# Side-chain swaps in a nanobody against an RNA polymerase alpha domain protein

The target was an RNA polymerase alpha subunit C-terminal domain-containing protein from Methylobacteriaceae: MRTLQPTLFDEVSAHLPLFDGLSEEAAERLAAGGYGRGLLTASLRARLRKAGFADMAALALASPVELMAVRKIGPVRVSAIRAHLLRELARLVPGARAGHDSSATDRRRLERLRAMPGERFGWAGETCADLAVKRCADIRAELNIPAADLDRIAAALTRALLPERPRVPSVAAAPEGDAAPEITRARERAELLREQDRQWDAAAPEADIRPGRVVR

The starting binder was a nanobody, numbered here sequentially along its chain: EVQLVESGGGLVQPGRSLTLSCAASGFTVSIYTMGWYRQAPGKQRELVAAIRLASTYYADSVKGRFTISRDNAKNSIYLQMNSLRPEDTALYYCAKSEELYFGITYRENYKYWGQGTQVTVSS

The site combined helices with neighboring loops. In the binder's first recognition loop, CDR1, T28, S30 and Y32 hydrogen-bonded to target E28, D55 and E24, respectively. In CDR2, R52 formed a salt bridge with target E66, while L53 rested against target A58, L61 and A62. In CDR3, Y101 lay along the target loop from P17 to L22.

All structures here were computed rather than measured, so every effect on binding is a prediction. Each round began from the best design so far, called the template.

## Round 1: S30→N, S55→I, L100→W

Making S30→N, S55→I and L100→W in the binder was predicted to strongly disfavor binding. In the template, S30 hydrogen-bonded to target D55, S55 grazed target E66, and L100 leaned on target A27. The variant could not be placed reliably. Larger side chains may have crowded the interface, but no single swap could be blamed.

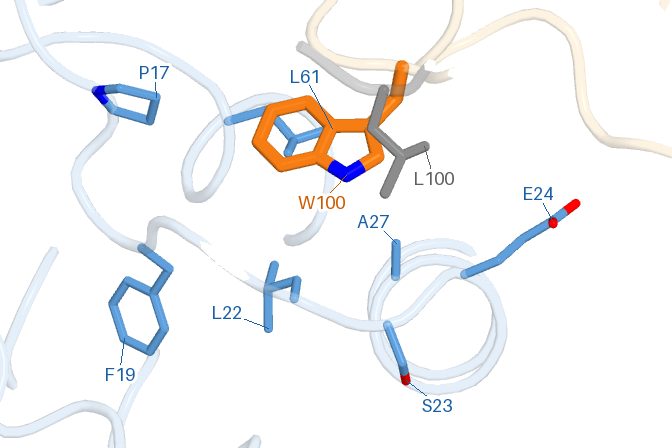
L100→W overlaid on the template's pose, with the old side chain gray, the new one orange, and target residues including L22, A27 and L61 blue. Throughout, dashed lines are the polar contacts of just the one model drawn; the text follows the consensus of the predictions, so the two can differ.

## Round 2: R52→P, S55→A

All told, the R52→P, S55→A variant was predicted to bind far more weakly. Binder R52 had paired with target E66, hydrogen-bonded to the backbone of target L61 and touched target W200, whereas S55 made little contact. No dependable pose emerged. Proline cannot replace arginine's charge or reach, and it constrains the backbone, making it the likelier cause.

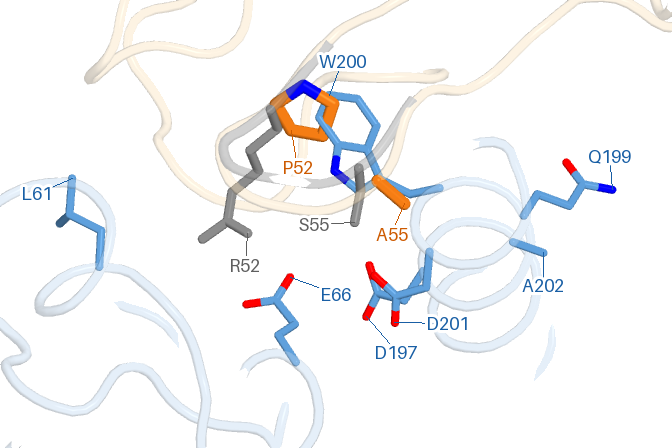
R52→P and S55→A overlaid on the template's pose, near target L61, E66 and W200.

## Round 3: E98→G, Y106→D

Once E98→G and Y106→D were made, the binder was expected to grip far more tightly. Position 106 exchanged a contact with target L192 for a salt bridge to target R165. Binder E98 had no steady partner, while G98 brushed target E24 in a shifted pose. Both the new charge pair and the removal of an acid near E24 plausibly helped. This variant became the template.

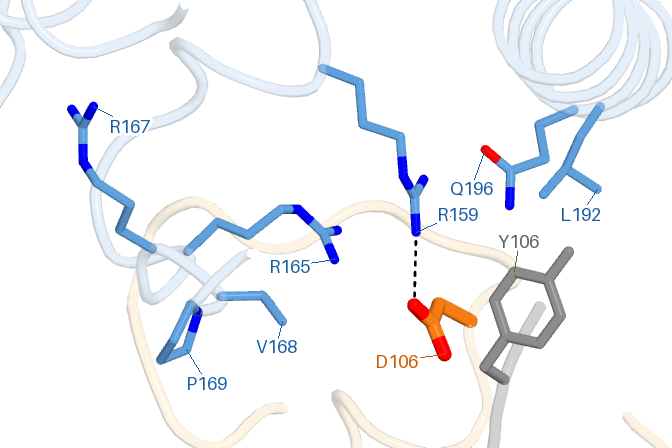
Y106→D with target R165, R167 and L192.

## Round 4: L53→V, Y58→R, F102→Y

With L53→V, Y58→R and F102→Y, the complex was predicted to form less readily. The shorter V53 kept target F53, A58 and L61 but lost A62. Position 102 moved from target R165 to E164 and P166, and binder position 58 remained unengaged. As the pose shifted, S55 gained a hydrogen bond to target E66, but T28 lost its backbone bond to target E28. The losses apparently outweighed the gains.

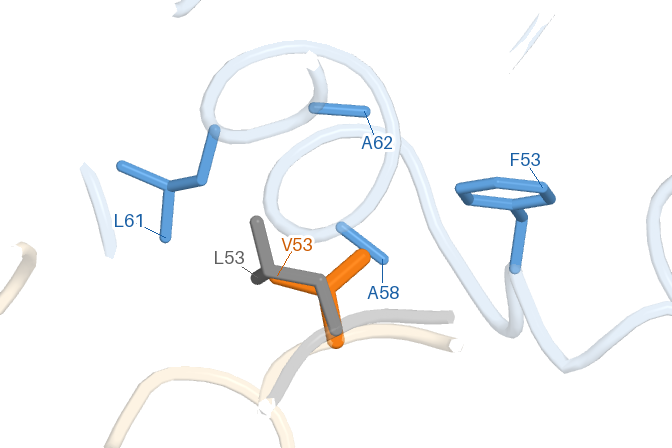
L53→V in the new pose, beside target F53, A58, L61 and A62.

## Round 5: Y32→F, S55→G, F102→A

The Y32→F, S55→G, F102→A variant was computed to bind about as strongly as the template, which was retained. Without its hydroxyl, position 32 lost the hydrogen bond to target E24 but still lay against it. A102 gave up contact with target R165, and binder position 55 had no steady partner either way. Neither lost interaction seemed essential.

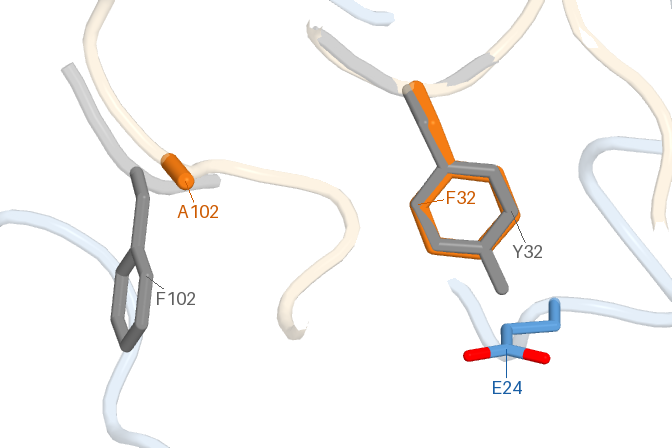
Y32→F and F102→A in the new pose, with target E24.

## Round 6: E99→R, Y101→W

Introducing E99→R and Y101→W into CDR3 was predicted to weigh heavily against binding. Binder E99 had sat near the like-charged target E164, so arginine looked chemically reasonable. Y101, however, had fitted against target P17, D20, L61 and P163 while hydrogen-bonding to the backbone of F19 and L22. The bulkier tryptophan probably could not reproduce that fit, although without a reliable pose neither swap could be cleared.

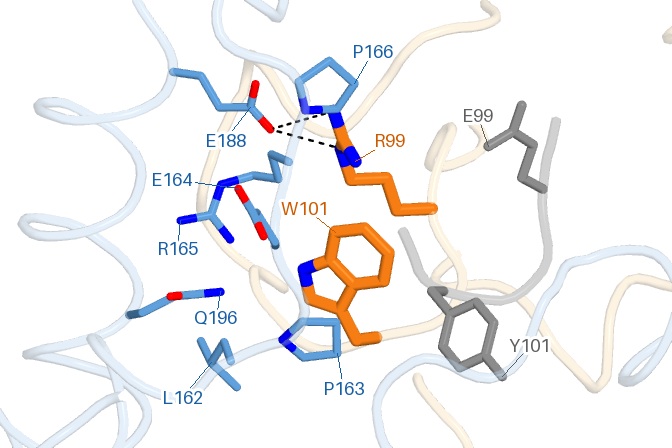
E99→R and Y101→W with target P163, E164 and R165.

## Round 7: S55→D, T56→V, G98→Q

Overall, the S55→D, T56→V, G98→Q variant bound much more weakly in the prediction. Binder position 55, previously unengaged, now put a negative charge near target E66. Position 56 still had no steady contact, and Q98 skimmed target P166 as well as E24. Charge repulsion was a plausible cause, perhaps compounded by losing glycine's flexibility.

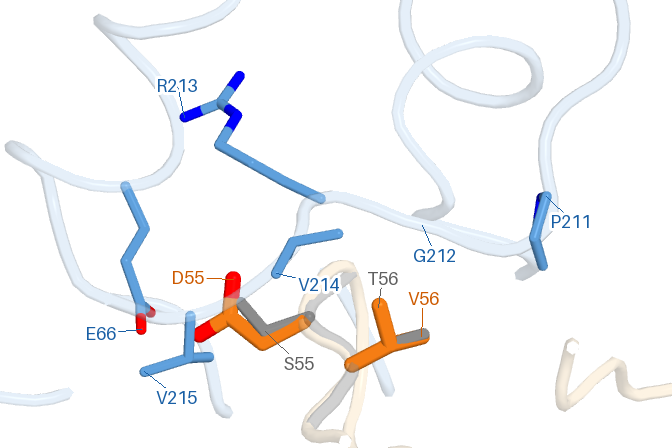
S55→D and T56→V in the new pose, with target E66, R213 and V214.

## Round 8: F27→Y, S55→A

After F27→Y and S55→A, the modelled grip was about as tight as before, and the template stayed. Either ring at binder position 27 only grazed target E28, and neither serine nor alanine at 55 held a steady contact. These modest changes at the rim apparently had little to disturb.

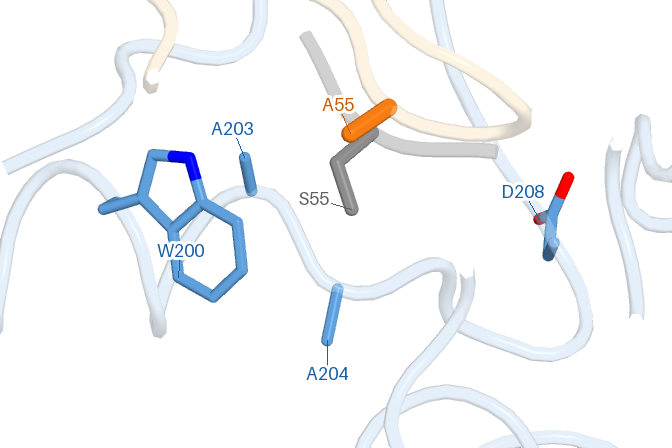
S55→A with target W200, A203, A204 and D208.

## Round 9: S97→A, E99→N, F102→A

When the binder underwent S97→A, E99→N and F102→A, its complex was predicted to form more readily. The neutral N99 lightly touched target E24, ending the close approach of binder E99 to target E164. Position 97 stayed out of contact, and A102 again let go of target R165. Relief of repulsion was the simplest reading, though no swap was tested alone. All three entered the template.

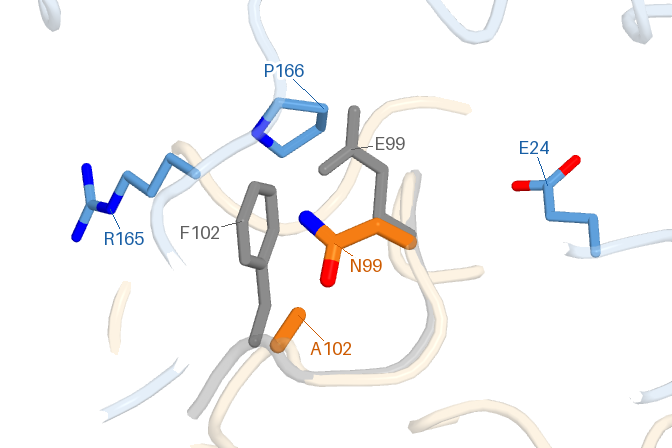
E99→N and F102→A in the new pose, with target E24, R165 and P166.

## Round 10: T28→Y, N109→A

For the T28→Y, N109→A variant, computed binding was stronger than the template's. Threonine's hydrogen bonds to target E28 gave way to a ring lying across target E28, A31 and A32, while position 109 had no steady partner before or after. Small alanines leave a helix surface open to an aromatic ring, which may have outweighed the lost contacts of binder I31 with target E28 and binder A54 with target G52. Both swaps were carried forward.

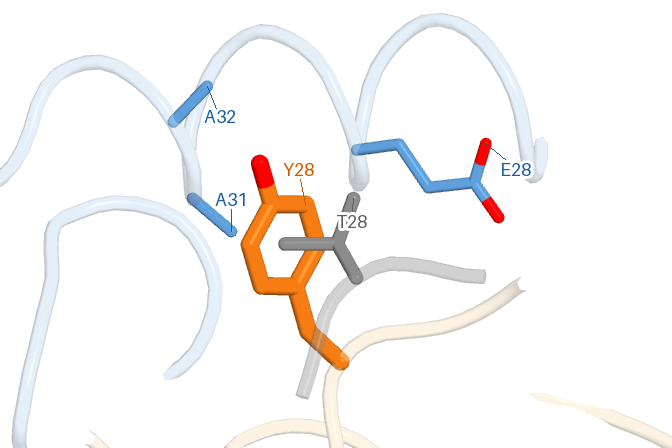
T28→Y beside target E28, A31 and A32.

## Round 11: L53→D, D106→Q

Together, L53→D and D106→Q were predicted to sharply disfavor binding. Binder L53 had nestled among target F53, A58, L61 and A62, a nonpolar patch ill suited to a charge. The binder adopted a different pose, with D53 just reaching target R159 and Q106 lacking the salt bridge to target R165. Either loss could have been costly.

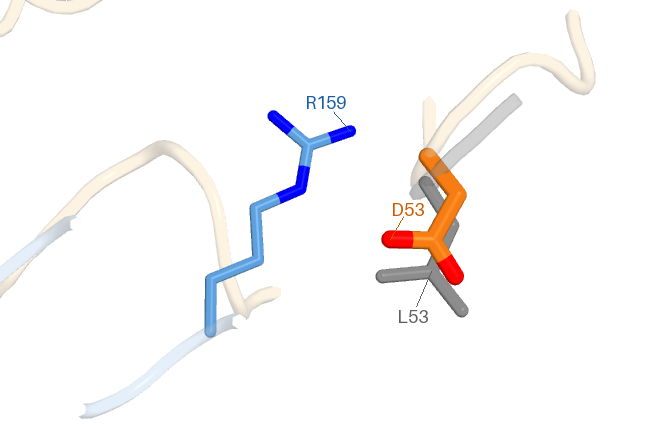
L53→D in the new pose, with target R159.

## Round 12: A54→W, L100→I

On balance, the A54→W, L100→I variant was expected to bind far more weakly. Binder A54 had touched target F53, and tryptophan reached G52, A62 and E66 as well. I100 kept target A27 and L61 but traded E24 for L22. These contacts belonged to a different pose, suggesting that the original arrangement could not accommodate the new shapes.

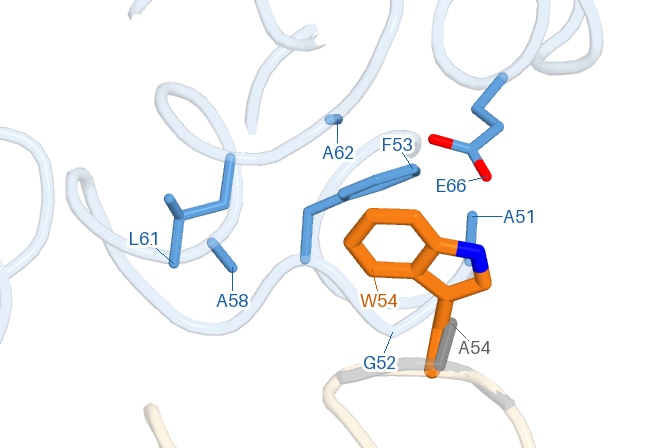
A54→W in the new pose, among target G52, F53, A62 and E66.

## Round 13: N99→G, R107→T

With N99→G and R107→T in place, the binder was predicted to hold on about as tightly, so the template was kept. N99 had rested on target P166, whereas G99 only brushed target E24. Position 107 was unengaged in both. This fitted the idea that shedding the acid at 99 mattered more than asparagine's own contact.

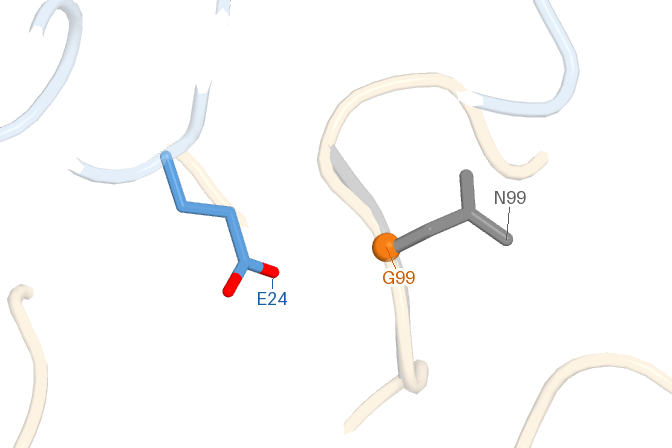
N99→G in the new pose, with target E24.

## Round 14: S55→M, Y57→M, A102→E

Given S55→M, Y57→M and A102→E, the complex was expected to form much less readily. Binder position 55 went from grazing target E66 to lying against target R189, and position 57 remained free. Position 102, previously unengaged, now brought an acid up to target E164, while binder N99 lost target P166. Repulsion may have contributed, but these modest changes did not fully explain the drop.

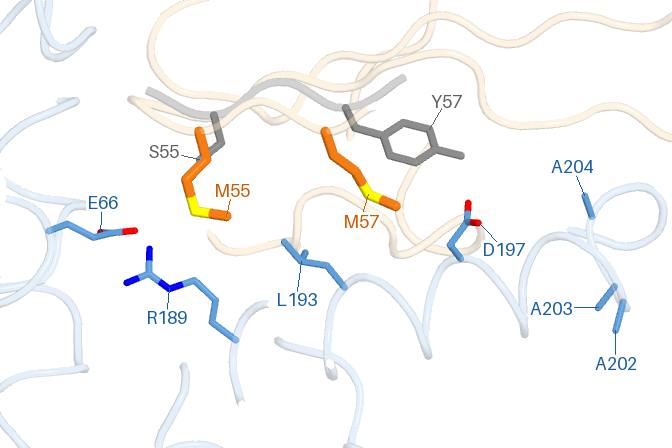
S55→M and Y57→M with target E66, R189 and L193.

## Round 15: F27→H, A54→L, T56→H

Predicted binding of the F27→H, A54→L, T56→H variant fell far below the template's. H27 picked up faint contacts with target E24 and E28, H56 found no partner, and L54 touched target F53 as alanine had. Nearby, binder R52 lost its salt bridge to target E66, and binder L53 lost target F53. Extra bulk in CDR2 may have displaced these neighbors.

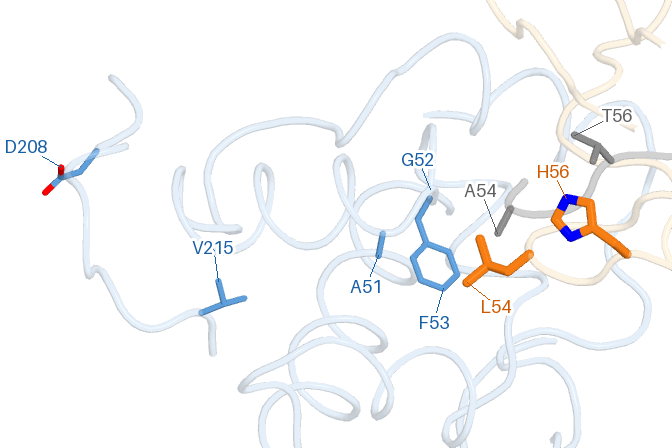
A54→L and T56→H with target A51, G52 and F53.

## Round 16: S30→L, N99→K

Placing S30→L and N99→K in the binding loops was predicted to greatly disfavor binding. S30 had hydrogen-bonded to target D55, and N99 had lain against target P166. The variant gave no trustworthy pose. Leucine would set a larger, nonpolar group against the aspartate, a plausible penalty, although lysine could also have contributed.

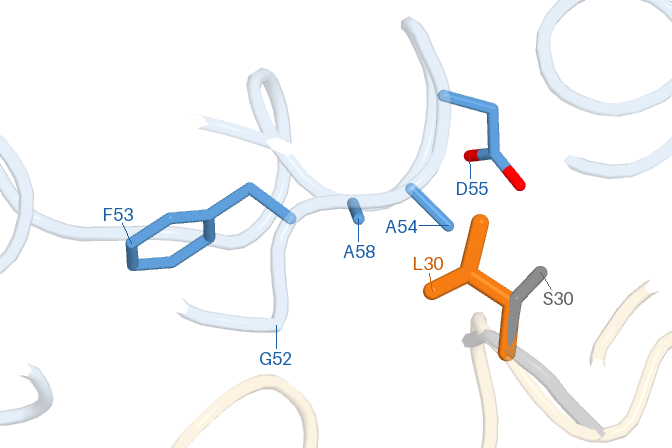
S30→L overlaid on the template's pose, near target F53, D55 and A58.

## What the predictions favor

The best design was the template from round 10, carrying T28→Y, S97→A, E98→G, E99→N, F102→A, Y106→D and N109→A. It was predicted to bind far better than the start, with a confidently modelled interface.

Its sequence was: EVQLVESGGGLVQPGRSLTLSCAASGFYVSIYTMGWYRQAPGKQRELVAAIRLASTYYADSVKGRFTISRDNAKNSIYLQMNSLRPEDTALYYCAKAGNLYAGITDREAYKYWGQGTQVTVSS

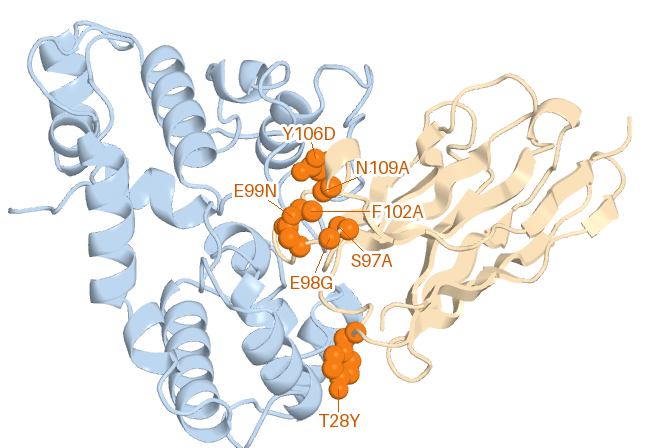
The final complex, with the target pale blue, the binder pale orange, and side chains that differ from the start as orange spheres.

The predictions favor a nonpolar center, with binder I31, L53, L100 and Y101 gathered around target L61, and Y101 also hydrogen-bonding to the backbone of target F19, G21 and L22. Around it, they favor an aromatic ring at binder position 28, a small hydrogen-bonding side chain at 30, and complementary charges: binder R52 for target E66, and binder D106 for target R165. Small or modest uncharged residues suit binder positions 54, 55, 98 and 99, while the hydroxyl at 32 and the ring at 102 appear dispensable.

They argue against acids near target E66 or E164, a shorter or charged residue at binder position 53, and added bulk at binder positions 30, 54, 55, 100 or 101. Because every round combined swaps, each of these preferences remains an inference.